# Redesigning a nanobody against an EfeO-type cupredoxin-like protein

The target was an EfeO-type cupredoxin-like domain-containing protein from Gammaproteobacteria.

Target sequence: MGLIAGLSLGLSFPLHADNLPGFSLTAKDGRFLPEQIDIPAGQKVRLVVKNEGPGPEEFESSALNREKVILPGKSAEIFIGPLKPGTYDFYGEFHPQTARGRIVAR

Starting nanobody, numbered sequentially along the chain: EVKLVESGGGLVQPGGSLRLSCAASGSISSFFLMGWYRQTPGKQRDLVADISGGGSTKYGDSVKGRFTISRDNTKNTVYLQMNSLKPEDTAVYYCYGITWDMKLYWGQGTQVTVSS

Here is the predicted structure of the unmutated complex.
Amino acid sequence: MGLIAGLSLGLSFPLHADNLPGFSLTAKDGRFLPEQIDIPAGQKVRLVVKNEGPGPEEFESSALNREKVILPGKSAEIFIGPLKPGTYDFYGEFHPQTARGRIVAR
Amino acid sequence: EVKLVESGGGLVQPGGSLRLSCAASGSISSFFLMGWYRQTPGKQRDLVADISGGGSTKYGDSVKGRFTISRDNTKNTVYLQMNSLKPEDTAVYYCYGITWDMKLYWGQGTQVTVSS
């Protein structure tokens, strides 16, 4: 048997940040859905924001110190926390009166 | 510091035309995307039109065929030609720009009023 040990292309590499709880938010019809996302306090989480609208949107939160432009048809990852227990408002910069919601850390 | 300054708004009769301008303080080649949203009181903002650095355009359904967005690199300006204006086009028109590093900039807004 002349084969060298099968070091396959499947070498195990450490996965980057895959243990984070993940949450989803959709920008559509000038709104963010859902309007409330519950996350664990004291823990870093991943929020995936998908823009299903016809134009750009920006996830905006001064409470979270985050802003992220999401182009139409695209998604963006936003990393949040660890947060103290509380409520953290966000809104859409392109639809500031209707695209609103909150993250509740508990 | 990047600034966007709109001009060209005003009062016009139904069926009339206006041309909005959005001048950038830097080169418009710094922007991946430039365009216009409009705000009618009591309503959410609507996409009017935008144009990419490569010249690709997109229009909101309510203005398609009546409005044309264009850019002029020699004047660092993006234009919105608005024809066949209707009372429903009455709004504050905001220029916006998204740079290649995905920073968002807004102009101050310019009022367009379509009324007899």
């Amino acid at each position: 048997m002349g084969l060298i040990a099968g070091l396959s292309l499947g070498l195990s590499f450490p996965l980057h940040a895959d243990n984070l709880p993940g949450f989803s938010l959709t920008a559509k019809d000038g709104r963010f859905l859902p309007e409330q996302i519950d996350i664990p306090a004291g823990q870093k989480v991943r929020l995936v924001v998908k823009n299903e609208g016809p134009g750009p949107e920006e996830f905006e939160s001064s409470a979270l110190n985050r802003e992220k432009v999401i182009l139409p048809g695209k998604s963006a990852e936003i990393f949040i926390g660890p947060l103290k227990p509380g409520t953290y408002d966000f809104y859409g910069e392109f639809h500031p009166q209707t695209a609103r919601g909150r993250i509740v850390a508990r | 510091e990047v600034k966007l300054v709109e001009s060209g708004g005003g009062l016009v009769q139904p069926g009339g035309s206006l041309r909005l301008s959005c001048a950038a303080s830097g080169s418009i080649s710094s922007f991946f995307l430039m365009g216009w949203y409009r705000q009618t009181p009591g309503k959410q903002r609507d996409l009017v039109a935008d144009i990419s650095g490569g010249g690709s355009t997109k229009y909101g359904d309510s203005v398609k065929g009546r409005f044309t967005i264009s850019r002029d690199n020699t004047k660092n300006t993006v234009y919105l030609q608005m024809n066949s204006l209707k009372p429903e086009d009455t709004a504050v028109y905001y220029c916006y720009g998204i740079t290649w590093d995905m920073k968002l900039y807004w102009g101050q807004g310019t009022q367009v009023t379509v009324s007899s």

All structures and binding outcomes here were computed rather than measured.

## Leu33 to Ile and Tyr96 to His

Modeling suggested that, with Leu33 changed to Ile in CDR1 and Tyr96 to His in CDR3, the binder lost much of its affinity. Tyr96 had rested against the target's Pro56 and Phe94, while Leu33 only grazed that proline. The variant could not be placed reliably. Histidine may be too polar for this patch, though either change could be responsible.

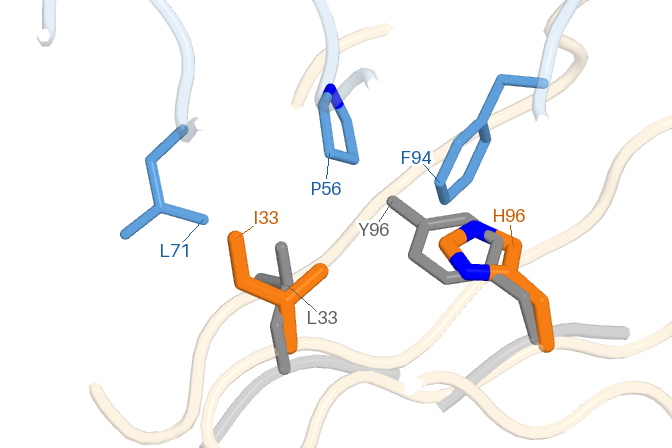
Tyr96 to His and Leu33 to Ile, with old side chains gray, new ones orange, and target Pro56, Leu71 and Phe94 blue. Here and below, any dashes link polar atoms that lie close in one sampled model; a bond that most other predictions lack is treated as absent in the text.

## Tyr96 to Trp and Ile98 to Leu

Predicted engagement faded with Tyr96 to Trp and Ile98 to Leu. Both original CDR3 residues had touched the target's Pro56, and no convincing binding pose emerged without them. The replacements were still hydrophobic, which suggests that shape mattered too.

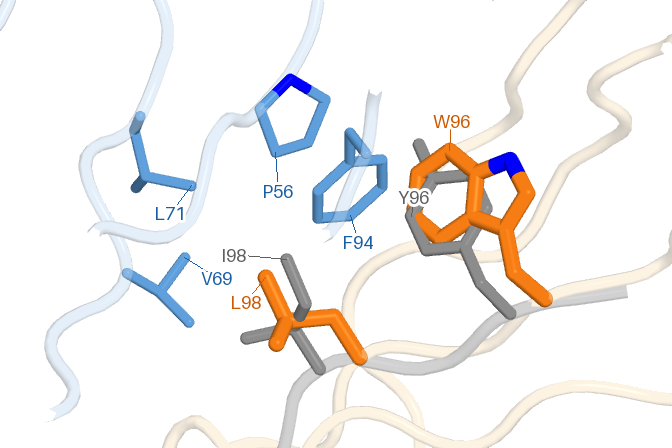
Ile98 to Leu and Tyr96 to Trp near target Pro56, Val69, Leu71 and Phe94.

## Ser56 to Val

With Ser56 to Val in place, the binder was expected to bind about as well as before. Neither side chain at this CDR2 position made lasting contact with the target. The starting nanobody remained the working design.

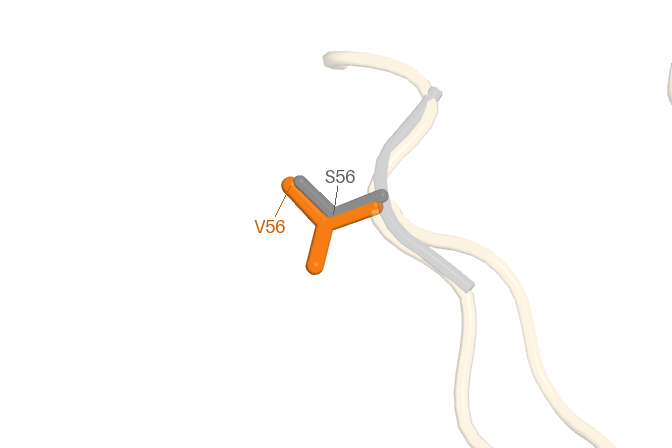
Ser56 to Val, with no target residue close enough to show.

## Tyr96 to Asn

Changing Tyr96 to Asn lowered the modeled affinity. Tyrosine had covered the target's Pro56 and Phe94, whereas the small, polar asparagine only brushed Phe94. Binder Tyr37 also lost its hydrogen bond to the backbone of target Pro56. A new bond from the backbone of binder Lys43 to target Gln97 apparently could not compensate.

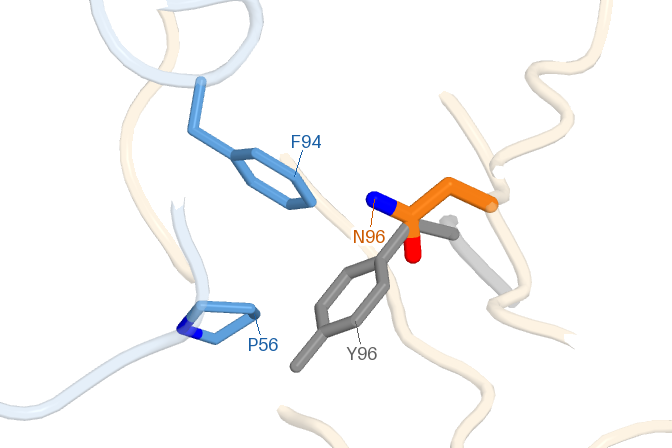
Tyr96 to Asn beside target Pro56 and Phe94.

## Phe32 to Leu and Lys58 to Trp

Computed engagement held steady with Phe32 to Leu and Lys58 to Trp, and the pair was not kept. In CDR1, leucine gave up most of the contact with target Leu71. In CDR2, tryptophan lay against target Pro54, replacing lysine's hydrogen bond to its backbone. Framework Gln44 gained a hydrogen bond to target Thr98, so gains and losses may have canceled.

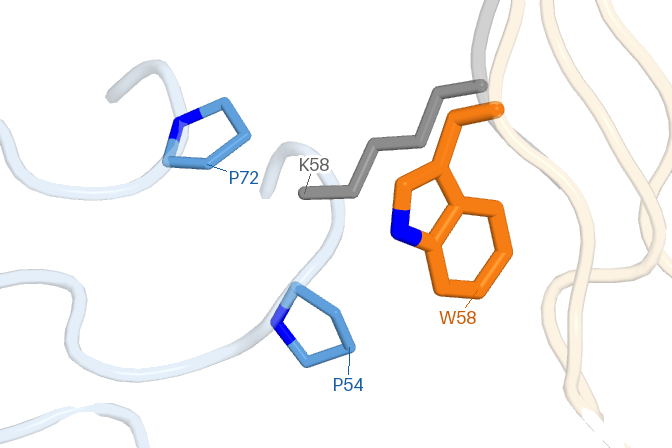
Lys58 to Trp near target Pro54 and Pro72.

## Lys58 to Val, Met102 to Val and Leu104 to His

With Lys58 to Val, Met102 to Val and Leu104 to His, the design was predicted to bind far worse. Lys58 had bonded to target Pro54, while in CDR3, Met102 had met target Leu71 and Leu104 had met target Glu58, Glu93 and Phe94. With three sites disturbed and no dependable pose, the loss could not be pinned on one change.

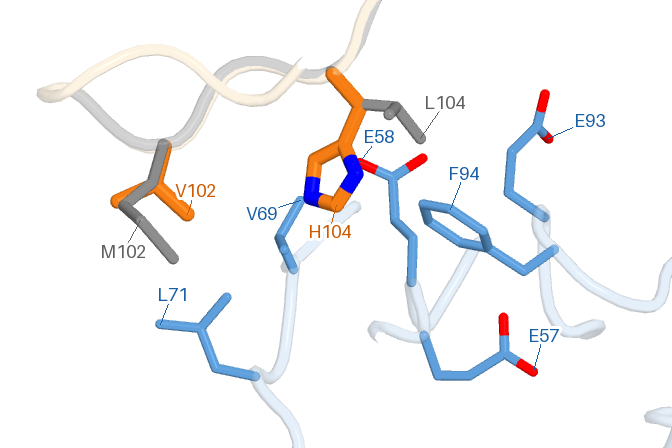
Met102 to Val and Leu104 to His, overlaid on the earlier pose near target Glu58, Leu71, Glu93 and Phe94.

## Gly53 to Ser

Modeling suggested that the binder retained its affinity after Gly53 to Ser. This CDR2 position had no stable target contact before or after, which probably left the added hydroxyl little to do. Glycine stayed.

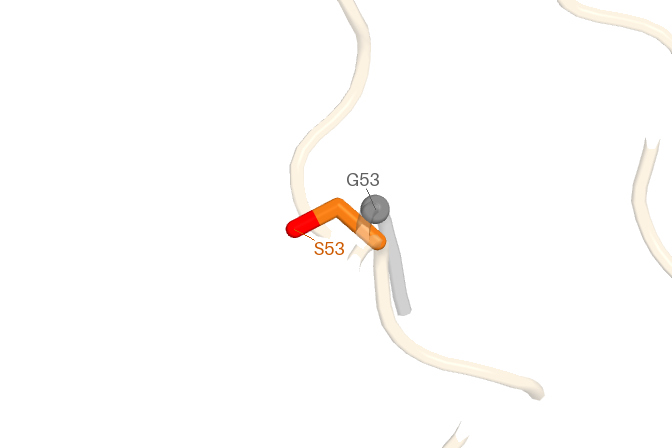
Gly53 to Ser, with no target residue near enough to draw.

## Tyr96 to Phe and Leu104 to Trp

Predicted engagement fell sharply with Tyr96 to Phe and Leu104 to Trp. Both original residues had leaned on the target's Phe94, and the variant found no trustworthy pose. Tryptophan may have crowded that spot, but its effect could not be separated from the loss of tyrosine's hydroxyl.

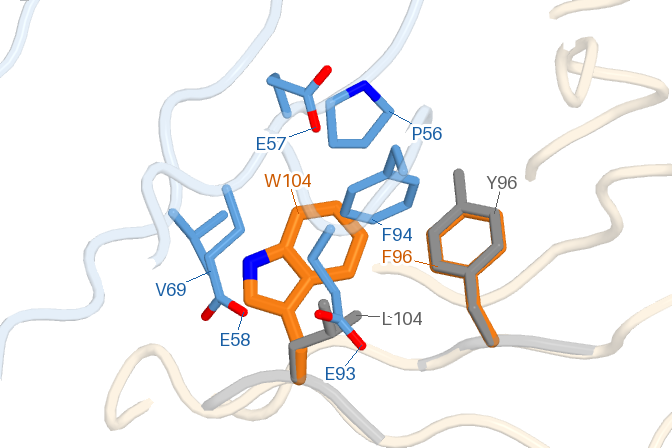
Leu104 to Trp and Tyr96 to Phe, overlaid on the earlier pose near target Pro56, Glu58, Glu93 and Phe94.

## Phe32 to Leu, Ser56 to Val and Tyr96 to Met

With Phe32 to Leu, Ser56 to Val and Tyr96 to Met, the binder was expected to bind better, and this became the working design. Leu32 touched target Leu71, Val56 made no steady contact, and Met96 held target Phe94 while letting go of Pro56.

The framework contacts shifted too. Gln44 settled against target Gln97 and hydrogen-bonded to its backbone, Trp106 bonded to target Glu93, and Tyr37 lost its bond to target Pro56. Flexible, nonpolar methionine may have allowed this rearrangement, although it was never tested alone.

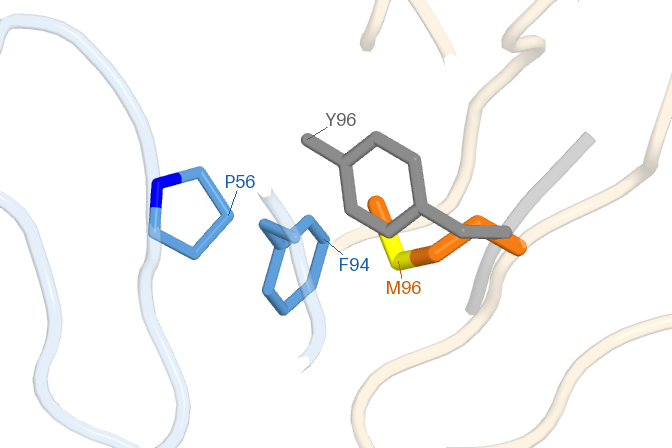
Tyr96 to Met beside target Pro56 and Phe94.

## Asp50 to Gly and Ile98 to Ser

Modeled affinity dropped steeply upon changing Asp50 to Gly and Ile98 to Ser. Asp50, in CDR2, had no regular partner on the target, but Ile98 had spanned the target's Pro56 and Val69. Losing that hydrophobic contact is a plausible cause, though there was no reliable pose to confirm it.

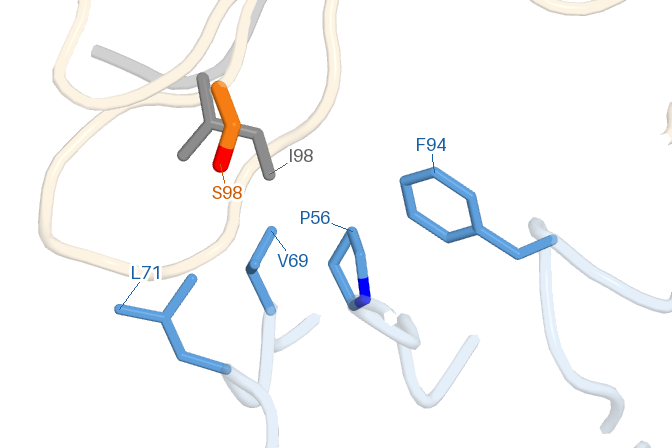
Ile98 to Ser, overlaid on the earlier pose near target Pro56, Val69, Leu71 and Phe94.

## Lys58 to Trp, Met102 to Phe and Leu104 to Lys

Computed engagement weakened with Lys58 to Trp, Met102 to Phe and Leu104 to Lys. Lys104 kept leucine's contacts and added a salt bridge to target Glu58. However, Phe102 reached target Leu71 without Val69, Trp58 traded a hydrogen bond for packing at target Pro54, and binder Trp106 lost its bond to target Glu93. One charge pair was apparently not enough.

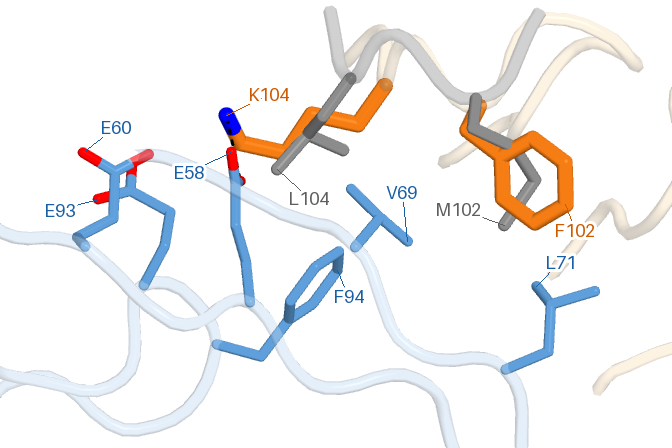
Leu104 to Lys and Met102 to Phe near target Glu58, Val69, Leu71, Glu93 and Phe94.

## Leu104 to Glu

With Leu104 to Glu alone, predicted binding was far worse. Leucine had sat against the target's Glu58, Glu93 and Phe94. The variant had no credible pose, but a negative charge here would probably repel both glutamates and suit the aromatic ring poorly.

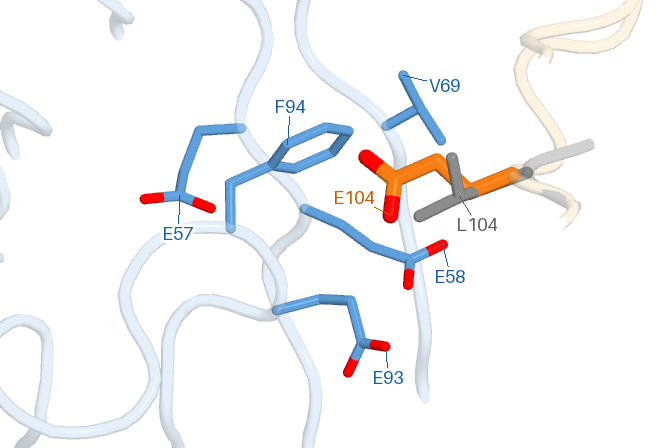
Leu104 to Glu, overlaid on the earlier pose near target Glu57, Glu58, Glu93 and Phe94.

## Asp50 to Trp

Modeling suggested that the binder gained affinity from Asp50 to Trp, and the change was carried forward. Where aspartate had made no lasting contact, tryptophan hydrogen-bonded to the backbone of target Pro54 and lay against target Pro72. Its indole offers both an NH donor and a flat face suited to proline rings, which may explain the gain.

Binder Leu47 and Lys58 now pressed on target Pro54, though Lys58 lost its hydrogen bond. Binder Leu33 reached target Leu71, and Leu104 released target Glu58.

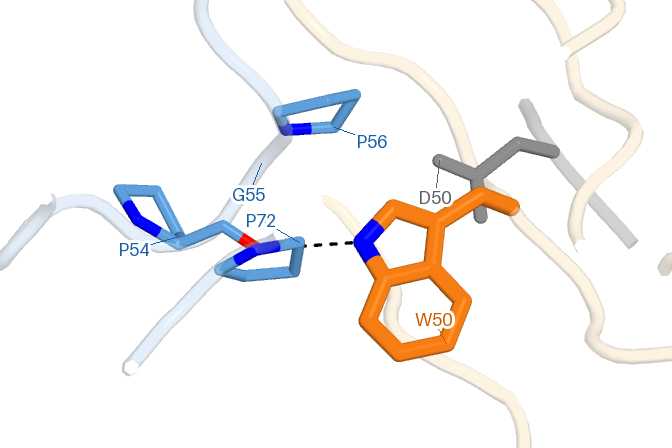
Asp50 to Trp beside target Pro54, Gly55, Pro56 and Pro72.

## Trp50 to Met, Met96 to Ile and Ile98 to Leu

Predicted engagement faded greatly with Trp50 to Met, Met96 to Ile and Ile98 to Leu. Methionine's side chain cannot donate tryptophan's hydrogen bond to target Pro54. The other changes reshaped residues that had met the target's Phe94, Pro56, Val69 and Leu71. The pose was too uncertain to tell which mattered most.

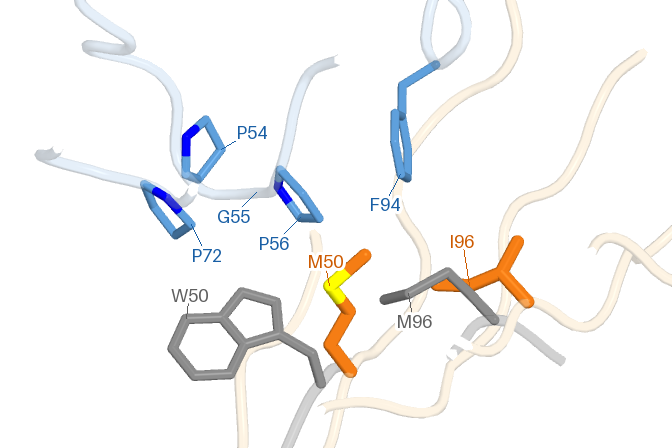
Trp50 to Met and Met96 to Ile near target Pro54, Pro56, Pro72 and Phe94.

## Leu32 to Thr and Lys58 to Phe

With Leu32 to Thr and Lys58 to Phe, the binder was expected to bind better, and both joined the working design. Leu32 had by then lost steady contact with the target, and threonine restored the link to target Leu71. Phe58 kept lysine's contact with target Pro54, while binder Leu47 lost its own. A rigid ring may suit that proline better, but either change could account for the gain.

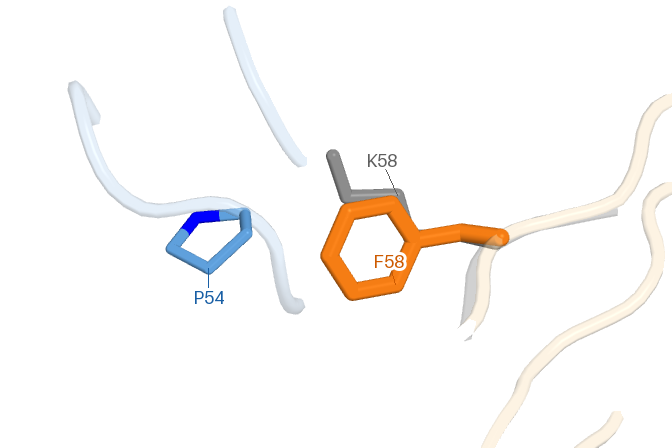
Lys58 to Phe beside target Pro54.

## Leu33 to Phe, Met96 to Ile and Leu104 to Ile

Modeled affinity declined after Leu33 to Phe, Met96 to Ile and Leu104 to Ile. Phe33 extended its reach from the target's Pro56 to Leu71 and Pro72. Both isoleucines held target Phe94, and Ile104 added target Val69. Yet binder Thr32 lost target Leu71, and Gln44 lost its contact with target His95 and its bond to the backbone of Gln97. The extra packing may have unsettled the fit elsewhere.

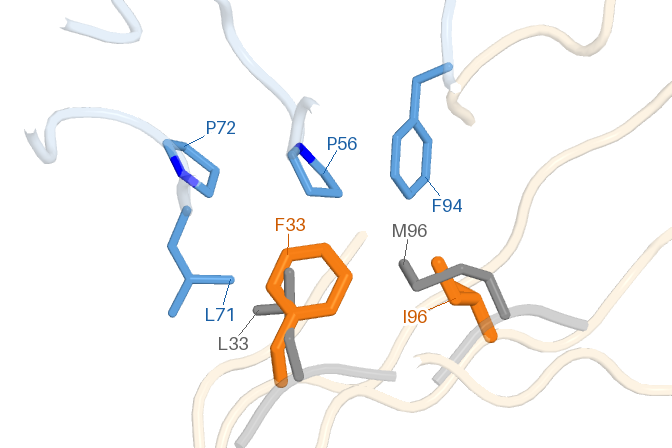
Leu33 to Phe and Met96 to Ile near target Pro56, Leu71, Pro72 and Phe94.

## Trp50 to Tyr, Met96 to Ile and Met102 to Leu

Computed engagement diminished with Trp50 to Tyr, Met96 to Ile and Met102 to Leu. Tyrosine reproduced tryptophan's contacts with the target's Pro54 and Pro72. Ile96, however, only skimmed the target's Phe94 and Pro56, and Leu102 kept target Leu71 but lost Val69. The branched replacements may have lacked methionine's reach.

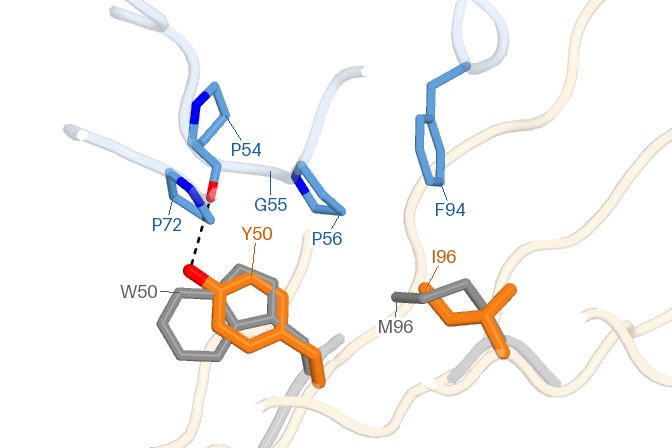
Trp50 to Tyr and Met96 to Ile near target Pro54, Pro56, Pro72 and Phe94.

## Leu33 to Val and Leu104 to Pro

With Leu33 to Val and Leu104 to Pro, the design was predicted to bind worse. Pro104 touched the target's Glu58 and Val69 as well as Phe94, and binder Met102 gained a backbone-to-backbone hydrogen bond with target Val69. But the shorter Val33 left target Pro56 and scarcely reached target Leu71, which Thr32 also released. Those CDR1 losses may have outweighed the gains.

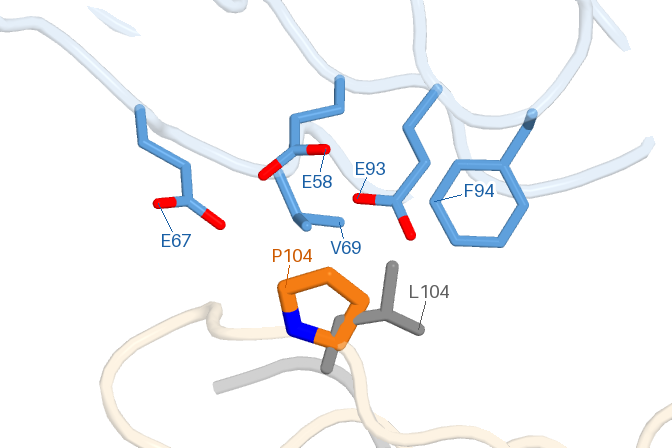
Leu104 to Pro near target Glu58, Val69, Glu93 and Phe94.

## The final design and what the target wants

The best design carried Phe32 to Thr, Asp50 to Trp, Ser56 to Val, Lys58 to Phe and Tyr96 to Met. It was predicted to bind far better than the starting nanobody, through a confidently modeled interface.

Final sequence: EVKLVESGGGLVQPGGSLRLSCAASGSISSFTLMGWYRQTPGKQRDLVAWISGGGVTFYGDSVKGRFTISRDNTKNTVYLQMNSLKPEDTAVYYCMGITWDMKLYWGQGTQVTVSS

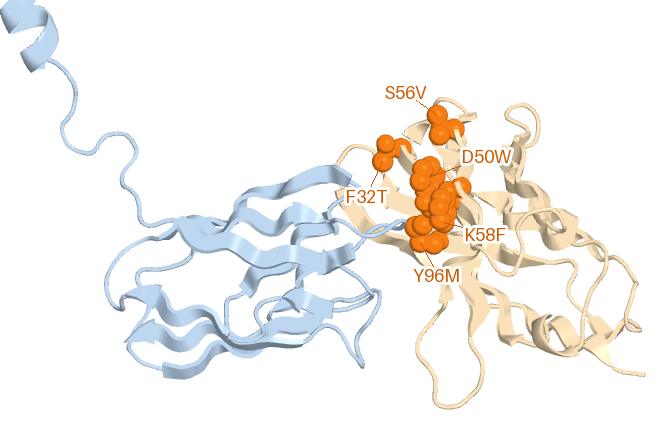
The final complex, with the target pale blue, the binder pale orange and the changed side chains as orange spheres.

The predictions favored aromatic CDR2 residues against the target's prolines. Trp50, which bonded to the backbone of target Pro54 and covered Pro72, was the only gain traced to a single change. Phe58 joined it at target Pro54. The changes tried alone at binder positions 53 and 56 made little difference.

Over the target's Pro56, Val69 and Leu71, the favored side chains were moderately sized and mostly nonpolar: Thr32, Leu33, Ile98 and Met102. Around target Phe94, they were flexible Met96 and aliphatic Leu104, backed by framework Tyr37 and Trp106. Binder Gln44 supplied hydrogen bonds to the target's Gln97 and Thr98.

The clearest things to avoid were a negative charge at binder position 104 and a small polar residue at 96. Every design that replaced Ile98, Met102 or Leu104, or put isoleucine at 96, also had weaker predicted binding, although nearly all carried several changes. Extra contacts did not reliably help when existing ones were lost along the way.